Researcher: How does the starting design, a 94-residue minibinder, sit on its target, 2-dehydropantoate 2-reductase from Saccharomycetales?

Target: MTLPKVLIVGAGGIGTINALALDLNGKADATLVVRSDYNLVKEKGYEINSSMYGNFHNWRPNHFVPSIDVAAKEHGPFDFIMVTTKNIPDGPSSCESIIESAVTPGFTTIVLMQNGIDIEVPMKKAFPNNVVLSGVIYIGSSNENGVVTAKGTDTIRIGSFNDNPKEFAAMEKFAEIYQIEGKNTVVVDHECRKARWEKLVYNVSFNPLTAIVNMDVNRCQIHGANETLIRPAMRELIAIAKSDGYDIPEKTMEFFIHIGDGFFYCPSMCIDTRKKQLMEIEVILGNPLKVAEKNGVDAPILNTFYNLLKLKQMQLKEDKGLVKIDKEDYVGNNSDEYPSIFIEKNNLK

Starting design: MREKLEKLKKEAYKIGKSAAKYGDEDAHDVAKLAYQHFMFALFSIMYGMSDETILRLKNNAKAIIEEFKEKIPNLPPEQRERAQRYADELLALF

In silico complex, binder last:
Amino acid sequence: MTLPKVLIVGAGGIGTINALALDLNGKADATLVVRSDYNLVKEKGYEINSSMYGNFHNWRPNHFVPSIDVAAKEHGPFDFIMVTTKNIPDGPSSCESIIESAVTPGFTTIVLMQNGIDIEVPMKKAFPNNVVLSGVIYIGSSNENGVVTAKGTDTIRIGSFNDNPKEFAAMEKFAEIYQIEGKNTVVVDHECRKARWEKLVYNVSFNPLTAIVNMDVNRCQIHGANETLIRPAMRELIAIAKSDGYDIPEKTMEFFIHIGDGFFYCPSMCIDTRKKQLMEIEVILGNPLKVAEKNGVDAPILNTFYNLLKLKQMQLKEDKGLVKIDKEDYVGNNSDEYPSIFIEKNNLK
Amino acid sequence: MREKLEKLKKEAYKIGKSAAKYGDEDAHDVAKLAYQHFMFALFSIMYGMSDETILRLKNNAKAIIEEFKEKIPNLPPEQRERAQRYADELLALF
């Protein structure tokens, strides 16, 4: 009997803690993909500072590799792939293209640990014969040059996008290999869309605001944002979720508003802007706003957040050379035509 | 079970503030972690999650506090009496 094989794609704060938990559990053969930090990890390992799991010095995953292709060749086929990378559909590479070489058709279960709603749609289109599960996570974890800091509970709501026995069996198997009594919690939740709407109450408010103004959560709240921006944004999201058939209790707002009291932390999107990295604006704001438009729900605060962040994202893309603006292409044209010119010149169709 | 979790949450919060006041870093970390478990257990009740899930969160918090209590002799001497009181007060509410 061989252990289930698990590939963890993404060696950020979440992915490294997931690898640690799987190795400590001992019921899975886990492989972590470590790209730019591969040589650092090989030479020095990770420094882990975890409130749940304790401190580890020079810690190396049982298996770690520099690429997906190496993982597939040396450690595949995989029972599970945990996708912990940022999900940026407007970015240069899709999550489905990144993992493709490690997916065994009809065999591999793909677990999406990423934020947002409707994130399974392109993954299921790319891998129609594979189980795709939802992993809603609540731990805060960061990885700074191989120093991993994880605070809070490691709680995962593992869930099915559809009601079927094959997905339910995969959820139970995942809980068995990940859960450690006394340390973490895996909640088996058969309806993951409601869970993702619930977490979006937090993600559509604190992530955009802190990223736009470059200010931590508690500082925003000190300056009155709970009343002026946060609660109103959360109410818009709750209305959108209701139009999609999911009633979210208003007390959910108070849970998320107060869970981080006194920590003075930056949510992941704020951290992304500080690192000059592309943000998950489409899956966190774009996708809920598409639901709002389809169902006739007004969301002016969320629309404002989204459009401001789209401007920041395009500036980041230009800085990274992913798009170009040559002034001579625009001089002599009406500014109402500028978006069409931009699309043509960058081959965006 | 809700009333008991509310008492546990309130006590963990109070202990966390006291530990922070005295610079008791280990007690502070344990109190914060326990607080978050009780918050998630109450969150789970709000959404009608299984009694098994709620109990698992509560029991994991208890295990964390019991582990801390066993490690009290390793703390700086000036912290040990407070740490013992913190652990005993939380465990008594279970």
């Amino acid at each position: 009997m061989t252990l289930p094989k698990v590939l963890i794609v993404g060696a950020g704060g979440i992915g490294t803690i997931n690898a640690l938990a799987l190795d400590l559990n001992g019921k899975a053969d886990a492989t972590l993909v470590v790209r730019s930090d591969y040589n650092l990890v090989k030479e020095k390992g990770y420094e882990i500072n975890s409130s749940m799991y304790g401190n580890f010095h020079n810690w190396r995953p049982n298996h770690f590799v520099p690429s997906i292709d190496v993982a597939a060749k040396e450690h595949g086929p995989f029972d599970f792939i945990m996708v912990t990378t940022k999900n940026i559909p407007d970015g240069p590479s899709s999550c489905e293209s990144i993992i493709e070489s490690a997916v065994t058709p009809g065999f591999t279960t793909i677990v999406l640990m990423q934020n947002g709603i409707d994130i399974e749609v392109p993954m299921k289109k790319a891998f129609p014969n594979n189980v795709v599960l939802s992993g809603v996570i609540y731990i805060g974890s960061s990885n700074e040059n191989g120093v991993v800091t994880a605070k809070g509970t490691d709680t995962i709501r593992i869930g099915s996008f559809n009601d079927n026995p094959k997905e339910f069996a995969a959820m139970e198997k995942f809980a068995e290999i990940y859960q450690i009594e006394g340390k973490n919690t895996v909640v088996v939740d058969h309806e993951c869309r409601k869970a993702r709407w619930e977490k979006l109450v937090y993600n559509v408010s604190f992530n955009p605001l802190t990223a736009i103004v470059n200010m931590d959560v508690n500082r925003c709240q000190i300056h009155g944002a709970n009343e002026t921006l946060i609660r109103p944004a959360m109410r818009e999201l709750i209305a959108i979720a209701k139009s999609d058939g999911y009633d979210i209790p208003e007390k959910t707002m108070e849970f998320f508003i107060h869970i981080g009291d006194g920590f003075f932390y930056c949510p992941s999107m704020c951290i992304d802007t500080r690192k000059k990295q592309l943000m998950e604006i489409e899956v966190i704001l774009g996708n809920p706003l598409k639901v709002a438009e389809k169902n006739g729900v007004d969301a002016p605060i969320l629309n404002t957040f989204y459009n401001l962040l789209k401007l920041k994202q395009m500036q980041l893309k230009e800085d990274k050379g992913l798009v170009k603006i040559d002034k001579e292409d625009y001089v002599g044209n009406n500014s109402d035509e500028y978006p069409s010119i931009f699309i043509e010149k960058n081959n965006l169709k | 079970m809700r009333e008991k979790l509310e008492k546990l949450k309130k006590e963990a919060y109070k202990i966390g503030k006291s530990a922070a006041k005295y610079g008791d870093e280990d007690a502070h970390d344990v109190a914060k972690l326990a607080y978050q478990h009780f918050m998630f257990a109450l969150f789970s009740i709000m959404y009608g999650m299984s009694d098994e899930t709620i109990l698992r969160l509560k029991n994991n918090a208890k295990a964390i506090i019991e582990e801390f209590k066993e490690k009290i002799p390793n703390l700086p001497p000036e912290q040990r009496e407070r740490a013992q009181r913190y652990a005993d007060e939380l465990l008594a509410l279970f």

Modeller: All structures and binding outcomes here are computed, with no experiment behind them. The binder's second helix runs from the target's S51 and M52, past T153 and F255, to E198. Its third helix lies along target residues G182 to V187. Each mutant is compared with the template, the best design so far.

Researcher: What does Y to R at position 47, in the second helix, do?

Modeller: Predicted affinity rises sharply, and this mutant becomes the template. The tyrosine rests against the target's E198 and P249 and hydrogen-bonds to T252. Arginine instead forms salt bridges with D189 and E198, which apparently outweigh repulsion from the target's nearby R157 and K194.

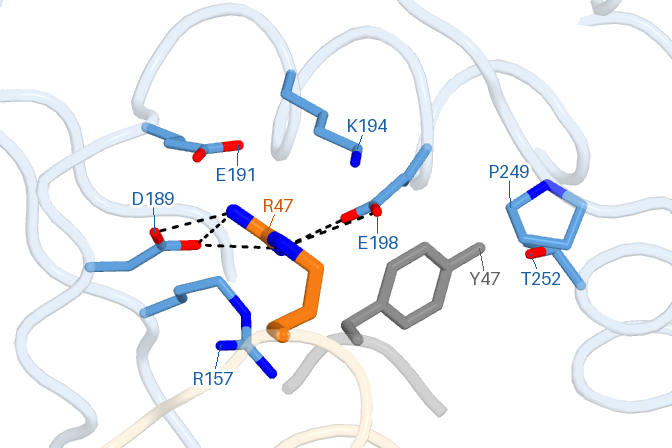
Y to R at position 47, with the old side chain gray, the new one orange, and target residues including D189 and E198 blue. These views use one predicted model apiece and draw its polar contacts as dashes; the discussion ignores those that don't recur across predictions.

Researcher: And Y to Q at position 35, in the same helix?

Modeller: It is predicted to bind far more weakly. The tyrosine only grazes the target's H258 and I259, yet with glutamine, which finds no lasting partner, the binder shifts and its Q36 loses contact with target T153 and I259. The ring may help hold the helix in place.

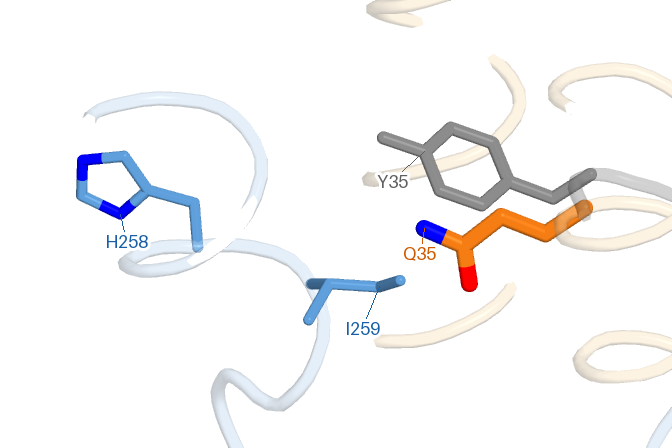
Y to Q at position 35, beside target H258 and I259.

Researcher: What about F to Y at position 43, two turns along?

Modeller: The modelled interaction gets much weaker. Both rings lie against the target's R157 and E198, and the added hydroxyl hydrogen-bonds to E198. The contacts do not explain the loss.

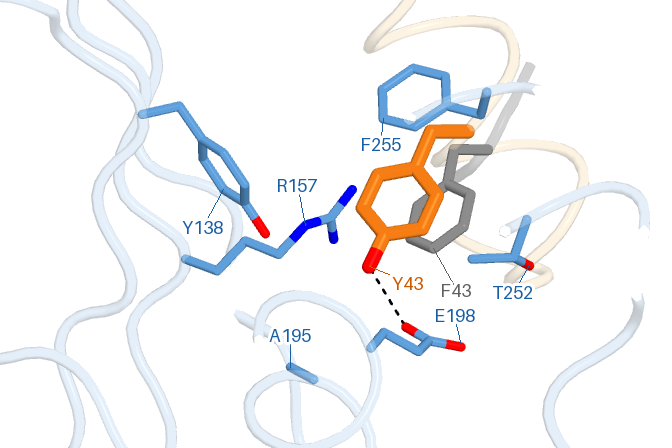
F to Y at position 43, with target R157, E198 and F255.

Researcher: How does D to I at position 29, early in that helix, fare?

Modeller: It is predicted to be harmless, and the template stays. Isoleucine keeps the contact with target S51 but gives up the salt bridge to K151, suggesting that this charge pair contributes little.

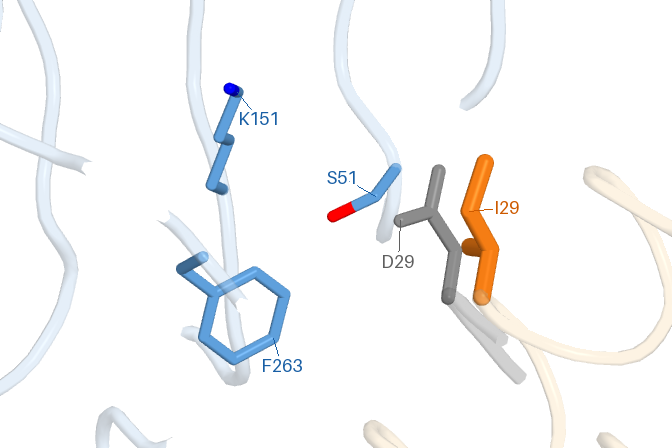
D to I at position 29, near target S51 and K151.

Researcher: Suppose the second helix takes L to Q at position 33 and M to K at position 46?

Modeller: Predicted affinity falls steeply. In the template, L33 nestles among the target's S51, M52, G152 and T153, while M46 meets its P249 and K251. The mutant cannot be placed reliably, so its contacts are unknown. Lysine might repel target K251, but neither change is isolated.

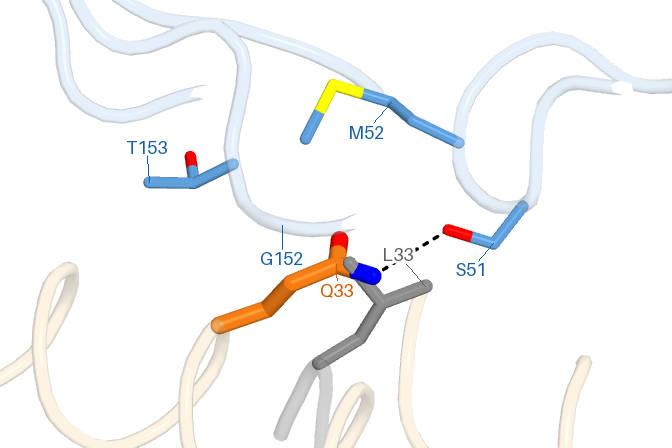
L to Q at position 33, among target S51, M52, G152 and T153.

Researcher: In the third helix, what follows from A to L at position 63?

Modeller: That mutant is predicted to bind far worse. Either side chain touches the target's G182, so the contacts give no clear reason. There may be little room for bulk so close to that loop.

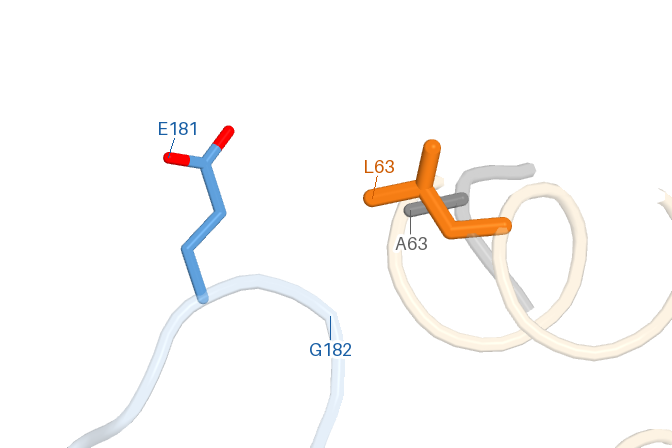
A to L at position 63, beside target E181 and G182.

Researcher: And H to Y at position 28 with R to Q at position 47, at opposite ends of the second helix?

Modeller: Together they are predicted to be very harmful. Position 28 trades contact with target F263 for a hydrogen bond to the G262 backbone. Glutamine at 47 hydrogen-bonds to target R157 and E198, but the salt bridges disappear. Losing that charge is a plausible cause, though the tyrosine may share the blame.

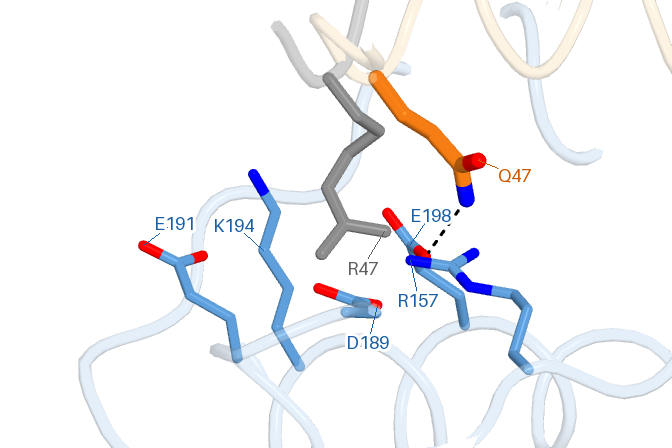
R to Q at position 47, with target R157, D189 and E198.

Researcher: What does A to I at position 63 do?

Modeller: Predicted affinity drops a long way. Alanine sits against target G182, whereas the isoleucine mutant has no dependable placement. Taken with leucine, this suggests the position needs a small residue.

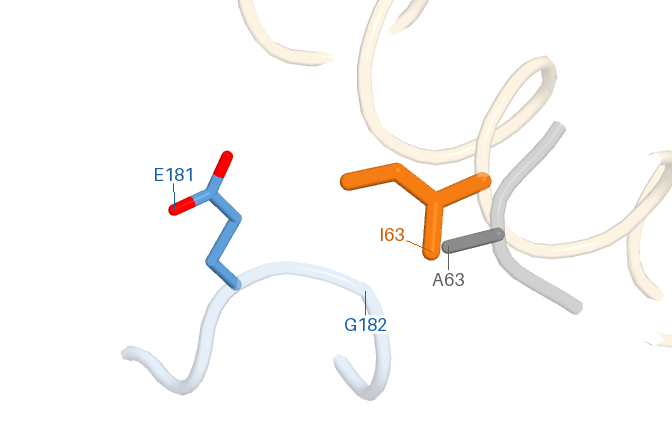
A to I at position 63, beside target E181 and G182.

Researcher: How about F to Y at position 40, in the second helix, with N to S at position 60, in the third?

Modeller: The pair is predicted to bind much more weakly. Tyrosine keeps the target's Y138, T153 and F255 but loses T155 and I259. Serine still touches target G182 but lacks asparagine's hydrogen bonds to T185 and the backbone of G182 and N184, perhaps being too short. Either change could be responsible.

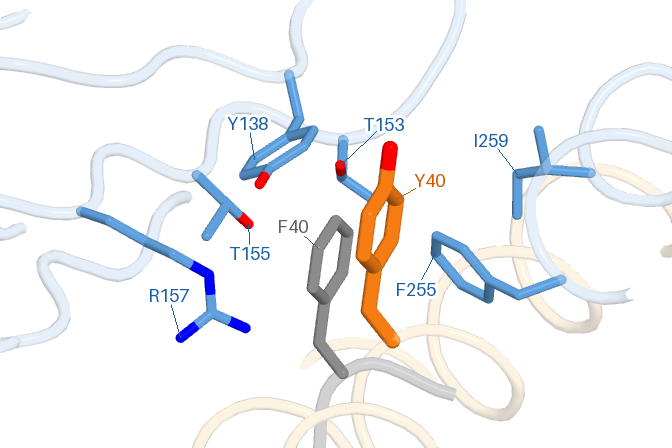
F to Y at position 40, with target Y138, T153, T155, F255 and I259.

Researcher: In the loop between those helices, what about M to D at position 49?

Modeller: The modelled interaction gets stronger, so D49 joins R47 in the template. Methionine leans on the target's V187 and D189, while aspartate forms a salt bridge with R157. This may also offset the repulsion between that target arginine and the binder's R47.

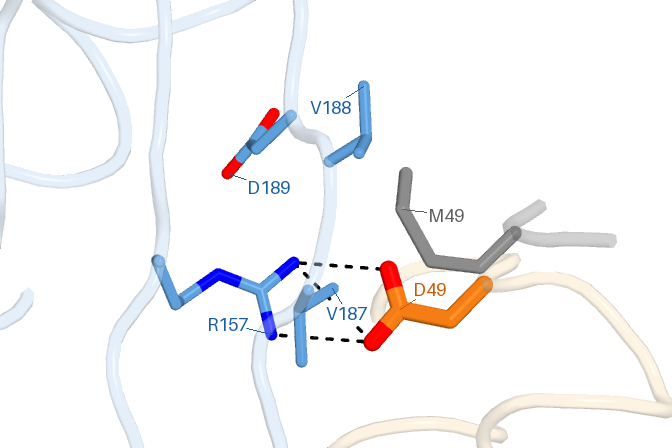
M to D at position 49, near target R157, V187 and D189.

Researcher: Back in the second helix, what comes of L to N at position 33?

Modeller: Predicted affinity hardly moves, and the template keeps leucine. Asparagine replaces most of leucine's packing with hydrogen bonds to target S51 and the G152 backbone, while binder Q36 loses its bond to target T153. The gains and losses seem to balance.

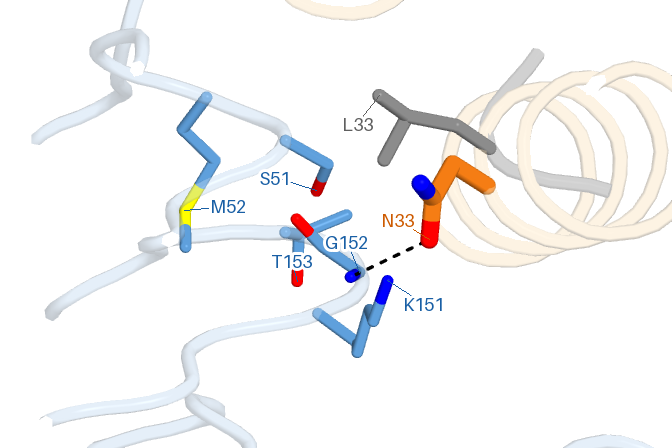
L to N at position 33, with target S51, M52, G152 and T153.

Researcher: And F to L at position 40, with R to Q at position 56 in the third helix?

Modeller: The mutant is predicted to bind about as well, leaving the template as it is. Leucine retains target Y138 and T153 but not F255 or I259. Glutamine stays against target T185 and drops arginine's hydrogen bond to Q179. Neither the ring nor that bond appears essential here.

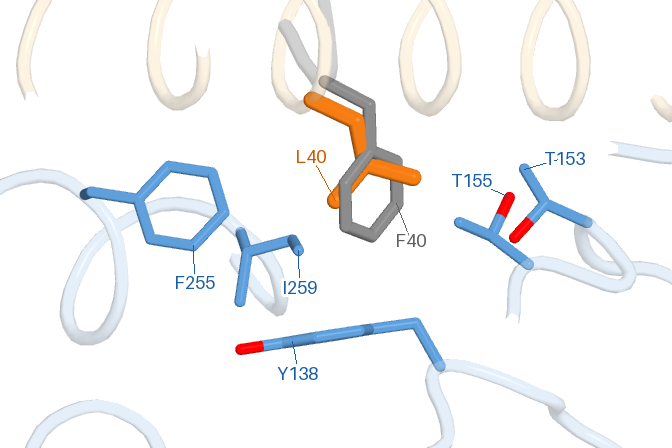
F to L at position 40, with target Y138, T153, F255 and I259.

Researcher: What about K to F at position 32, in the second helix, with L to F at position 57, in the third?

Modeller: This mutant is predicted to bind more tightly and becomes the template. Lysine touches target F263 and hydrogen-bonds to the D261 backbone; the ring replacing it spreads across K151, G152, G260, D261 and F263. At 57, leucine meets only target T185, while phenylalanine also reaches T155 and V187. Both rings probably bury more surface, but the credit cannot be divided.

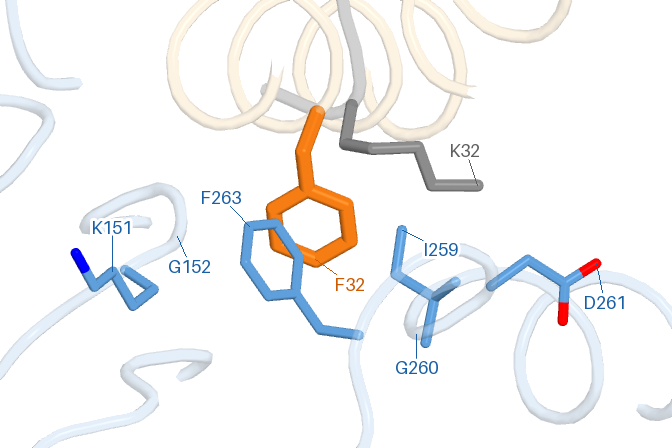
K to F at position 32, among target K151, G152, G260, D261 and F263.

Researcher: What happens with D to Q at position 29?

Modeller: The modelled interaction is essentially unchanged, and aspartate stays. Glutamine loses the salt bridge to target K151 and merely brushes S51 and F263. As with isoleucine, the bridge looks dispensable.

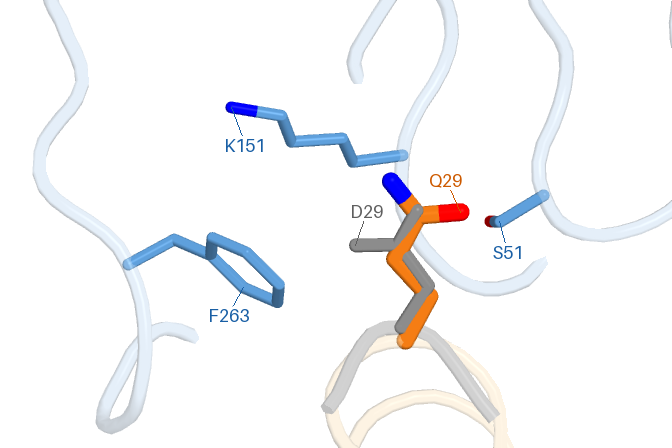
D to Q at position 29, near target S51, K151 and F263.

Researcher: Which design ranks highest overall?

Modeller: The one carrying F32, R47, D49 and F57, predicted to bind far better than the start: MREKLEKLKKEAYKIGKSAAKYGDEDAHDVAFLAYQHFMFALFSIMRGDSDETILRFKNNAKAIIEEFKEKIPNLPPEQRERAQRYADELLALF

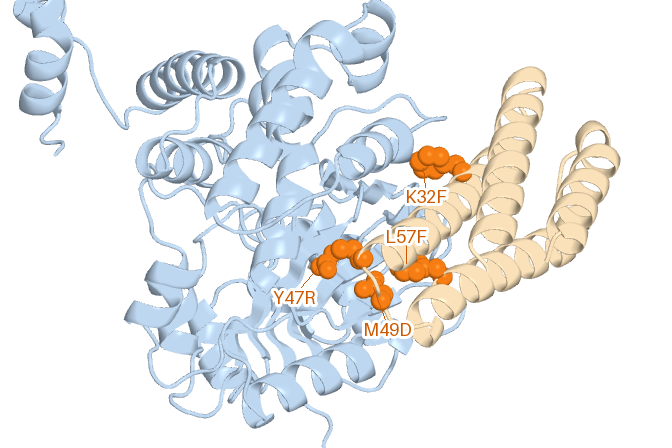
The final complex, with the target pale blue, the binder pale orange, and side chains that differ from the start as orange spheres.

Researcher: So what does this target want from a binder?

Modeller: The predictions favor complementary charges: arginine at binder position 47 facing target D189 and E198, and aspartate at 49 facing R157. They also favor phenylalanines at 32 and 57, taken together, over the target's loops and strands. Keep the binder's Y35, F43 and small A63 and, less certainly, M46 and the hydrogen-bonding N60. Position 29 is permissive, 33 accepts asparagine, and leucine at 40 is tolerated alongside glutamine at 56.

The predictions argue against glutamine at 35, tyrosine at 43 and bulk at 63. They also disfavor pairing Q33 with K46, Y28 with Q47, or Y40 with S60 in the binder.